# Shaping a nanobody against the sulfurtransferase GlpE

An arginine on a helix, with a second arginine and a lysine close by, marks the site in question on GlpE, a thiosulfate sulfurtransferase from Staphylococcaceae. The binder is a nanobody (VHH) of 119 residues.

Target sequence: MDINISQIDTVQKDDNSVIIDVRETDELELTGFLPGAVHYPMSTFNLDESSLDKDKSYYLVCKAGGRSKRVQEYMQSHGYEAHNVEGGMMEYTGPRNYIR

Starting nanobody: QVQLQESGGGLVQAGGSLRLSCAASGSIFSDADVGWYRQAPGKLRELVAAILSDGIATYADSVKGRFTISRDNAKNTVYLQMNSLKAEDTAVYYCNAEPFEGLLSVEYWGQGTQVTVSS

The predicted pose of the binder on its target:
Amino acid sequence: MDINISQIDTVQKDDNSVIIDVRETDELELTGFLPGAVHYPMSTFNLDESSLDKDKSYYLVCKAGGRSKRVQEYMQSHGYEAHNVEGGMMEYTGPRNYIR
Amino acid sequence: QVQLQESGGGLVQAGGSLRLSCAASGSIFSDADVGWYRQAPGKLRELVAAILSDGIATYADSVKGRFTISRDNAKNTVYLQMNSLKAEDTAVYYCNAEPFEGLLSVEYWGQGTQVTVSS
């Protein structure tokens, strides 16, 4: 089930959930990113040699929910539990970490 | 090759309305995510509204409730209805289309249309 970005703090507190930010690095540098998110750009996203644990629940985030939806569908078609985060960072109003 | 052309910009009084159009030279919008970005002088380009290929629309907080994005696939056109305009909405508005094949995509950008809101 997909969620809205307004619900992301519940996911951040769940030890079995992993948030993946699929934006390109320069976007994270420019705007910051969700604390605790794993960065895996859509442009290089590849499950065939994946280190991603199939026992986790994945939540995909991008700027507005479009890229992350495609990654969610790709992951789900390969047997992962994957959810899209609607609204994306565009609608996010909470704390951000920044790349140095 | 796909070309995007924005129209509908102009000068409008605060509180007024404008409708922006983005027309594509091909029938790519049925398979694409489409966004409206804006860039004010001295500011970074920001995404203000997006409509995904499945019709889900997303808005920046600053425009939510005032702007509505929609698409007409028969006309190969995406619209941005802008109501209750404020001086802060003054910017060049750009259309962006991102068709997908799996995880592969190419971005297309229009040339932009100026929106100026006078108080």
């Amino acid at each position: 089930m997909d969620i809205n970005i307004s619900q992301i703090d519940t996911v951040q507190k769940d030890d079995n959930s992993v948030i993946i930010d699929v934006r390109e690095t320069d976007e994270l540098e420019l705007t910051g990113f969700l604390p605790g998110a794993v960065h895996y750009p859509m442009s290089t996203f590849n499950l065939d040699e994946s280190s991603l644990d199939k026992d986790k629940s994945y939540y995909l985030v991008c700027k507005a929910g479009g890229r992350s939806k495609r990654v969610q569908e790709y992951m789900q078609s390969h047997g992962y539990e994957a959810h899209n985060v609607e609204g994306g960072m565009m609608e996010y109003t909470g704390p951000r970490n920044y790349i140095r | 090759q796909v070309q995007l052309q924005e129209s509908g910009g102009g000068l409008v009084q605060a509180g007024g309305s404008l409708r922006l159009s983005c027309a594509a030279s091909g029938s790519i919008f049925s398979d694409a995510d489409v966004g409206w970005y804006r860039q004010a002088p001295g500011k970074l380009r920001e995404l203000v509204a997006a409509i995904l290929s499945d019709g889900i629309a997303t808005y920046a907080d600053s425009v939510k409730g005032r702007f509505t994005i929609s698409r007409d696939n028969a006309k190969n056109t995406v619209y941005l209805q802008m109501n209750s305009l404020k001086a802060e909405d003054t910017a060049v508005y750009y259309c962006n289309a991102e068709p997908f094949e799996g995880l592969l995509s190419v971005e297309y950008w229009g040339q932009g249309t100026q929106v100026t809101v006078s108080s």

All structures and outcomes here are computed, with none measured in an assay. Residues are numbered sequentially along each chain, without an antibody numbering scheme.

That arginine is the target's R70. In the starting model, it forms a salt bridge with binder D33 and a hydrogen bond with binder S53, while binder F100 and L103 pack against it. Elsewhere, binder L47 rests on target K63 and M90, and binder K64 pairs with target E91. Each variant makes changes to the running best, which at first is the starting nanobody.

## 1. How does D54Y/T58K stack up against the running best on predicted binding?

Behind it. Both changes are in CDR2, where D54 forms a salt bridge with target K69 and T58 packs against target G87, M90 and E91. The variant has no reliable pose. Tyrosine gives up the charge pairing, and lysine, though it might complement target E91, may be too long for this spot.

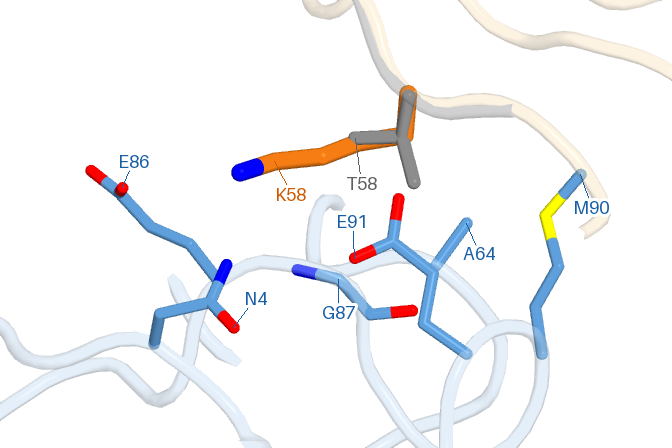
T58K overlaid on the earlier pose near target G87, M90 and E91, with the old side chain gray, the new one orange and target residues blue. The close-ups each come from a single predicted structure, whose polar contacts are dashed; a bond that most other predictions lack is treated as absent in the text.

## 2. Is D33L/E98K predicted to strengthen or weaken binding?

It is predicted to weaken it. D33 in CDR1 pairs with target R70, and E98 in CDR3 grazes target R67. The variant cannot be placed with confidence. Removing two acids and adding a lysine beside two arginines probably spoils the charge match.

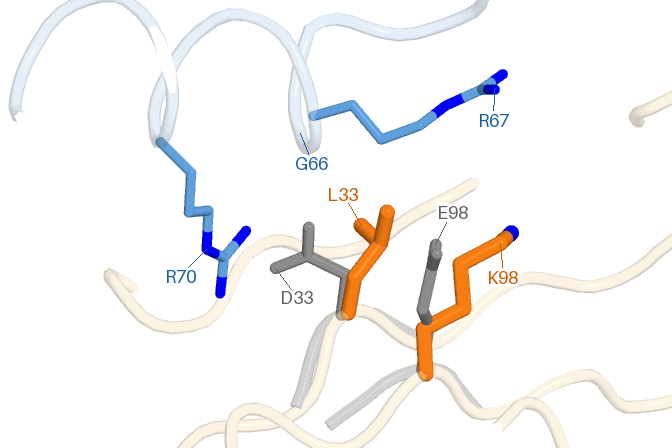
D33L and E98K overlaid on the earlier pose, with target G66, R67 and R70.

## 3. Is D54K/F100Y expected to be deleterious to binding?

Yes, and no dependable pose emerges. D54K puts a positive charge where an acid meets target K69, inviting repulsion. F100Y adds a hydroxyl to the CDR3 ring that packs against target M42, R67 and R70. Either could be responsible.

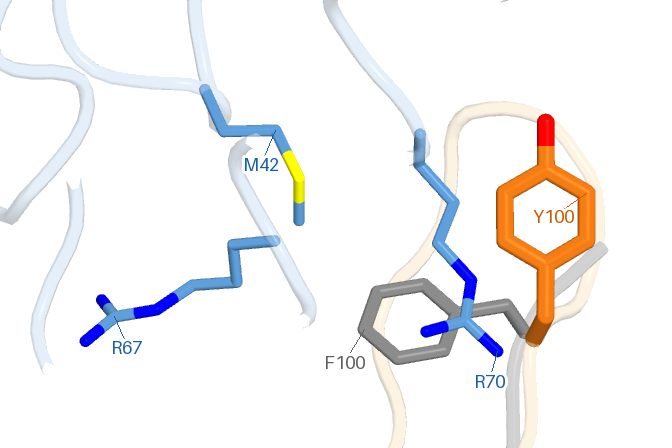
F100Y overlaid on the earlier pose, with target M42, R67 and R70.

## 4. How does T58E/E98Y/F100Y compare with the running best on predicted binding?

It falls behind, and its placement is uncertain. T58E brings an acid next to target E91, E98Y removes one near target R67, and F100Y again makes a packed ring more polar. All three are plausible liabilities, and their effects cannot be separated.

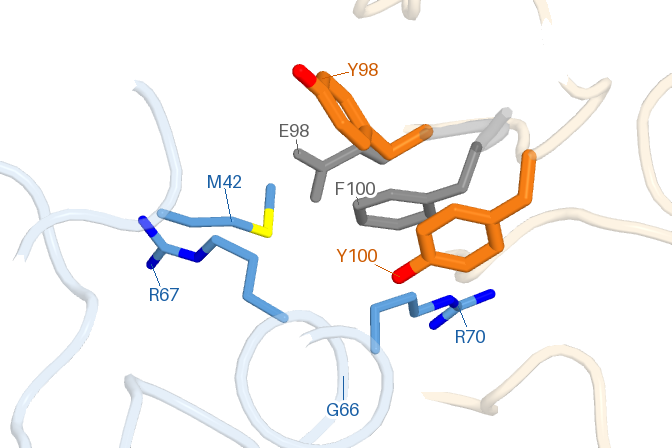
F100Y and E98Y overlaid on the earlier pose, with target M42, R67 and R70.

## 5. Should T58I/Y59P strengthen or weaken predicted binding?

It weakens it in the model, which settles on no clear pose. Isoleucine replaces T58's hydroxyl with extra hydrocarbon beside target G87, M90 and E91. Y59 only brushes the last two, but proline removes its backbone NH and may distort the end of CDR2.

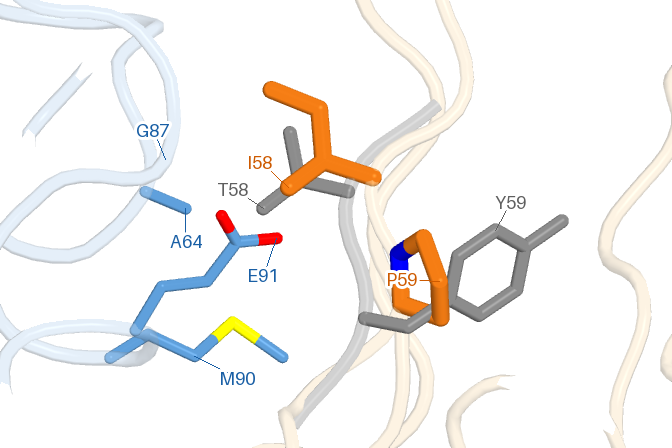
T58I and Y59P overlaid on the earlier pose, with target G87, M90 and E91.

## 6. Is A50L/D54L predicted to harm binding?

Yes. A50 in CDR2 makes only glancing contact with target A64, and leucine may need more room than is available. D54L meanwhile forfeits the salt bridge to target K69. With no trustworthy pose, both explanations remain inferences.

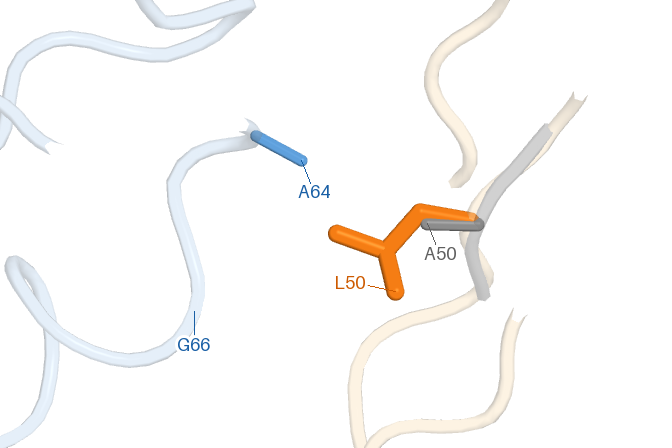
A50L overlaid on the earlier pose, with target A64 and G66.

## 7. Where does T58S/Y59I stand against the running best on predicted binding?

Ahead of it. S58 still packs against target M90 and E91, though no longer against G87. Position 59, formerly in light contact, now makes a backbone hydrogen bond to target E91. Dropping threonine's methyl group may let this stretch settle closer, but the two changes share the credit. The variant becomes the running best.

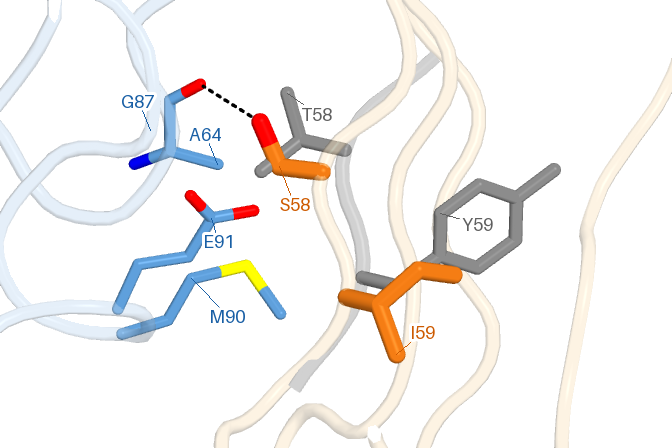
T58S and Y59I with target G87, M90 and E91.

## 8. Is I56L/L103R/S105N predicted to strengthen or weaken binding?

It is predicted to weaken it greatly, leaving no convincing pose. I56 in CDR2 and S105 in CDR3 only skim target E86 and M42, respectively. L103 in CDR3, however, nestles among target M42, R70, V71 and Y74. A positive charge in that largely nonpolar patch, next to an arginine, is the likeliest problem.

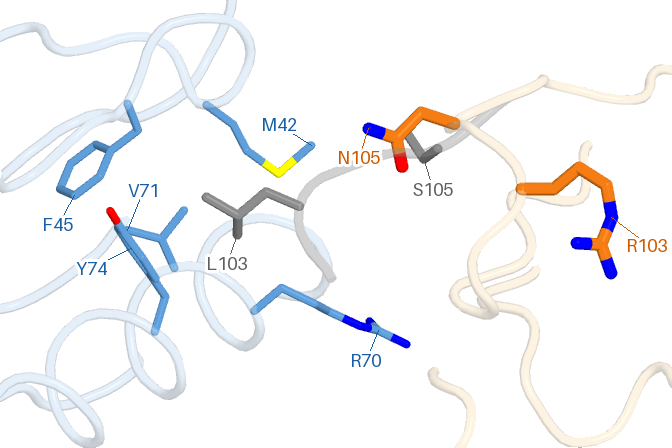
L103R and S105N overlaid on the earlier pose, with target M42, R70, V71 and Y74.

## 9. Is S53N/G102E deleterious to predicted binding?

No, it is predicted to be advantageous. In CDR2, S53 hydrogen-bonds to target R70, whereas the longer N53 bonds to target K69. In CDR3, E102 touches target R70 only lightly, as glycine does, though its charge may suit the basic surroundings. Binder L103 also gains contact with target F45. Neither change is tested alone, and both carry forward in the new running best.

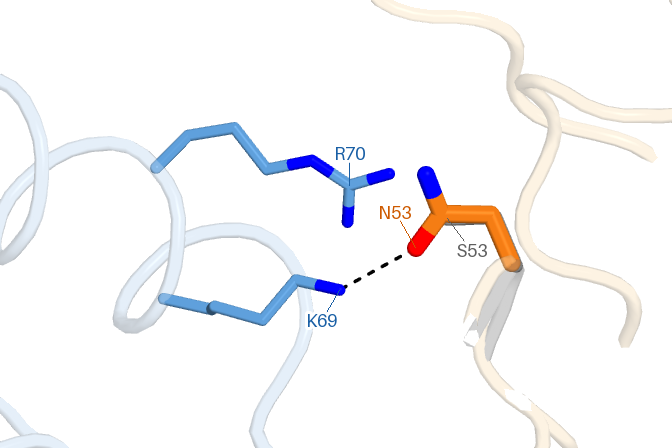
S53N with target K69 and R70.

## 10. How does L52H/E98R stack up on predicted binding?

Far behind the running best, with no well-defined pose. L52 in CDR2 lies against target G65, G66 and K69. Glycines expose the backbone to close packing, which a polar histidine ring may reproduce poorly. E98R also turns an acid into a base near target R67.

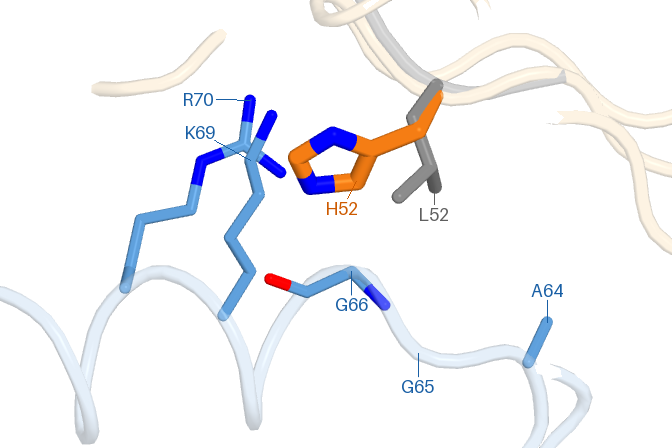
L52H overlaid on the earlier pose, with target G65, G66 and K69.

## 11. Is N53S/I56R/E102D expected to strengthen or weaken binding?

It is expected to weaken it sharply. The variant removes the asparagine that bonds to target K69, shortens the acid near target R70, and replaces I56, which by now packs on target E86. Arginine could in principle pair with that glutamate, but no credible pose supports the idea. Lost packing may contribute.

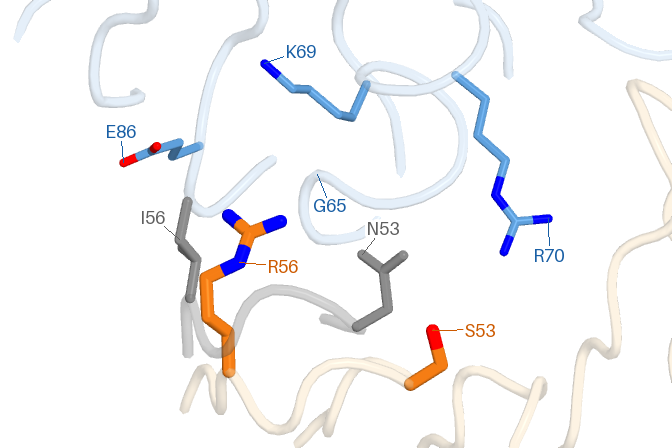
I56R and N53S with target K69, R70 and E86.

## 12. Is S58T/L103V predicted to be deleterious to binding?

Yes, severely, and the pose becomes unreliable. In the running best, S58 hydrogen-bonds to the backbone of target A64 and packs against target M90 and E91. Threonine is accommodated there in the starting design, so suspicion leans toward valine. It may be too short to reach across target M42, F45, R70, V71 and Y74 as L103 does.

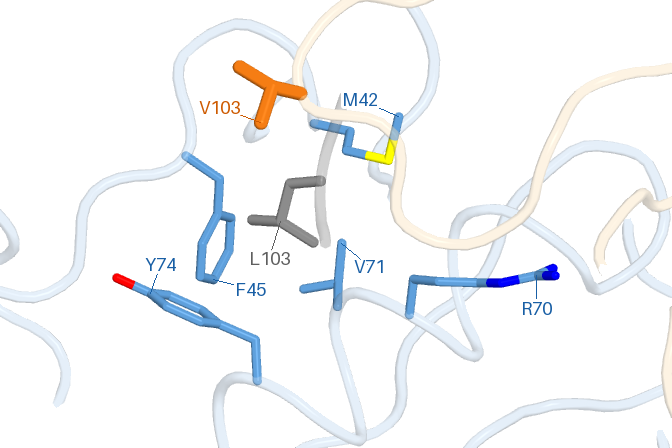
L103V overlaid on the earlier pose, with target M42, F45, R70, V71 and Y74.

## 13. How does D54F/E98M/E102D fare against the running best on predicted binding?

It lands far behind and cannot be positioned with confidence. D54F abolishes the salt bridge to target K69, E98M removes an acid near target R67, and E102D shortens one near target R70. Tyrosine, lysine, leucine and phenylalanine at position 54 all accompany predicted losses, suggesting that the acid matters, although each comes with other changes.

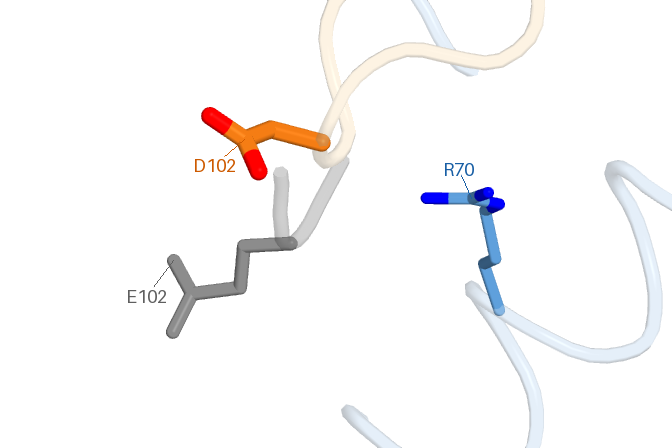
E102D with target R70.

## 14. Does the model expect L52P/F100Y to strengthen or weaken binding?

It expects much weaker binding and finds no secure pose. Proline gives up L52's reach over target G65, G66 and K69 and may bend CDR2. F100Y again adds a hydroxyl near target M42, R67 and R70. This change recurs in losing variants, but never alone, so its own cost is unknown.

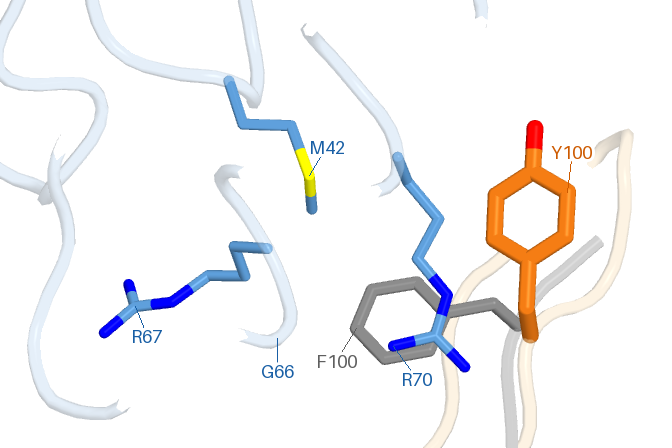
F100Y overlaid on the earlier pose, with target M42, R67 and R70.

## 15. Is I28F/N53S expected to hurt binding?

Yes. Position 28 in CDR1 makes no lasting contact with the target as either residue. Serine at 53 switches the hydrogen bond from target K69 back to R70, and binder S58 loses its bond to the backbone of target A64. This points to asparagine as the better fit, though an indirect effect of F28 remains possible.

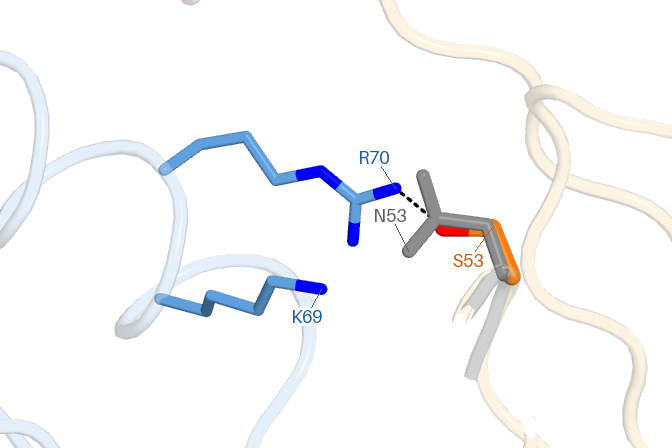
N53S with target K69 and R70.

## 16. How does S58F/L103Y measure up on predicted binding?

It trails the running best by a wide margin, without a dependable pose. Phenylalanine cannot make S58's side-chain type of hydrogen bond and may crowd target A64, M90 and E91. Tyrosine may overfill L103's place among target M42, F45, R70, V71 and Y74.

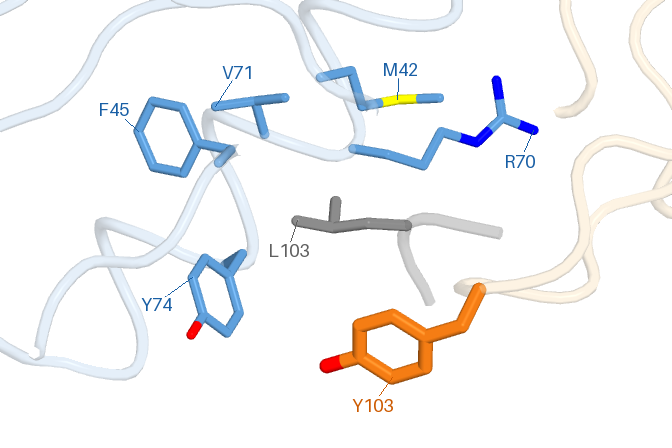
L103Y overlaid on the earlier pose, with target M42, F45, R70, V71 and Y74.

## 17. Is I59Y/P99I/V106T predicted to strengthen or weaken binding?

It is predicted to strengthen it. The restored Y59 keeps the backbone hydrogen bond to target E91, so that bond does not require isoleucine. Positions 99 and 106 in CDR3 have no persistent target contact before or after.

Binder A60 gains packing on target M90, but binder S58 loses its contacts with target A64 and M90, and binder K64 loses its salt bridge to target E91. These contacts do not explain the gain, which might instead reflect the shape of CDR3. All three changes enter the running best.

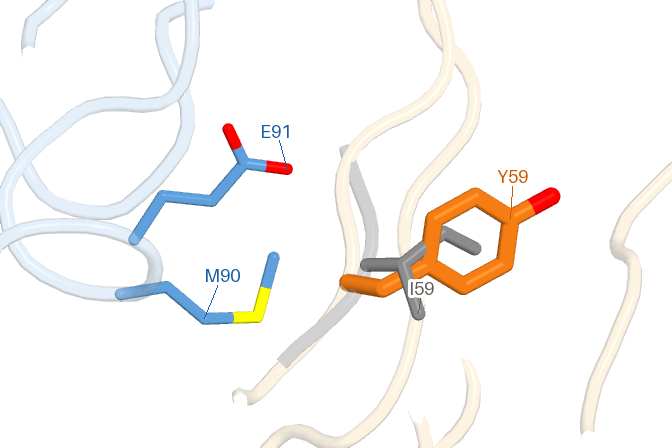
I59Y with target M90 and E91.

## 18. Is S58N/Y59F/S105D deleterious to binding in the model?

Yes, strongly, with no clear pose. Asparagine enlarges S58 where it packs on target E91, and aspartate puts a charge where S105 grazes the nonpolar target M42. Either may fit badly. Phenylalanine could in principle keep Y59's backbone bond to target E91, making it a less obvious cause.

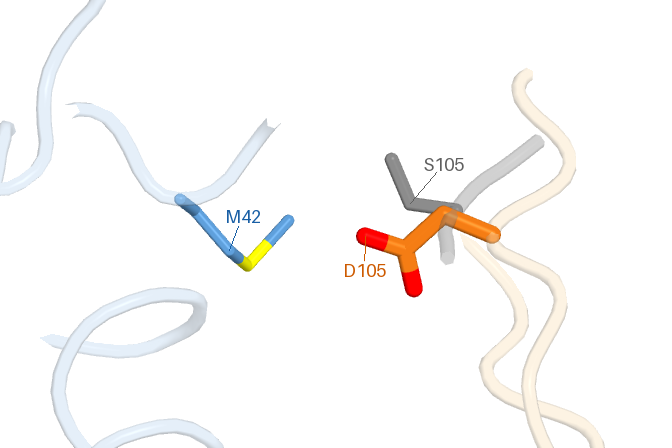
S105D overlaid on the earlier pose, with target M42.

## 19. How does D31E/D33Y/N53S stack up against the running best on predicted binding?

Far behind it, and its position on the target is uncertain. D31E lengthens a CDR1 acid at the fringe of target R70. D33Y removes the salt bridge to that arginine, and N53S removes the amide that bonds to target K69. Disturbing the partners of both basic residues probably accounts for much of the loss.

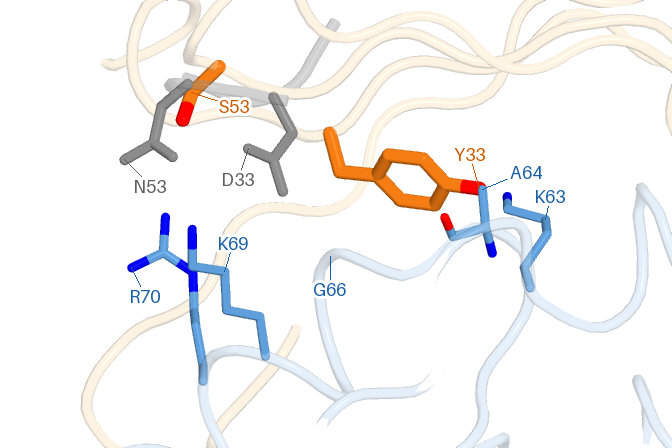
D33Y and N53S with target G66, K69 and R70.

## Which design comes out best overall?

Variant 17 does, with a confidently modelled interface and far better predicted binding than the start. It carries S53N/T58S/P99I/G102E/V106T, with position 59 back to its original tyrosine.

Final nanobody: QVQLQESGGGLVQAGGSLRLSCAASGSIFSDADVGWYRQAPGKLRELVAAILNDGIASYADSVKGRFTISRDNAKNTVYLQMNSLKAEDTAVYYCNAEIFEELLSTEYWGQGTQVTVSS

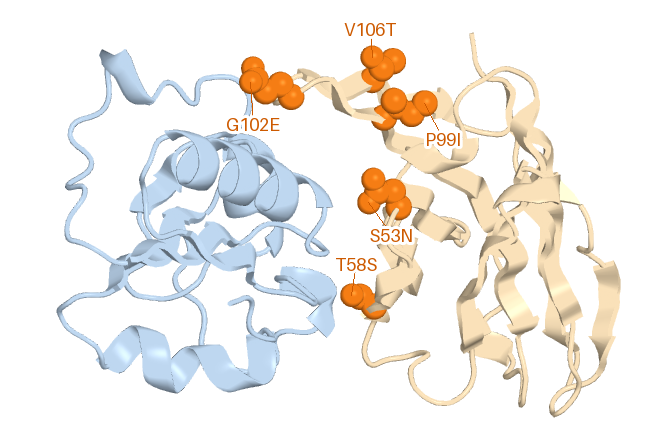
The final complex, with the target pale blue, the binder pale orange and side chains that differ from the start as orange spheres.

## What does this target want from a binder?

Because every variant combines changes, preferences at single positions are inferences. At the basic helix, the predictions favor acids and a hydrogen-bonding amide: binder D33 for target R70, and binder D54 and N53 for target K69.

Next to these, they favor nonpolar side chains of the right size. Binder F100 packs on target M42, R67 and R70, and binder L103 on target M42, F45, R70, V71 and Y74. Arginine, valine and tyrosine at 103 all appear in large predicted losses. Binder E102 ends up against target Y74, while binder L52 covers target G65 and G66, and binder I56 meets target E86.

Around target M90 and E91, the predictions favor a small serine at binder position 58 and a backbone hydrogen bond from position 59, which either tyrosine or isoleucine can supply. The binder's framework adds packing from L47 and A60.

The predictions argue against removing the binder's acids at 33, 54 or 98, bringing positive charge toward the basic helix, enlarging position 58, adding a hydroxyl to F100, or putting proline at 52 or 59.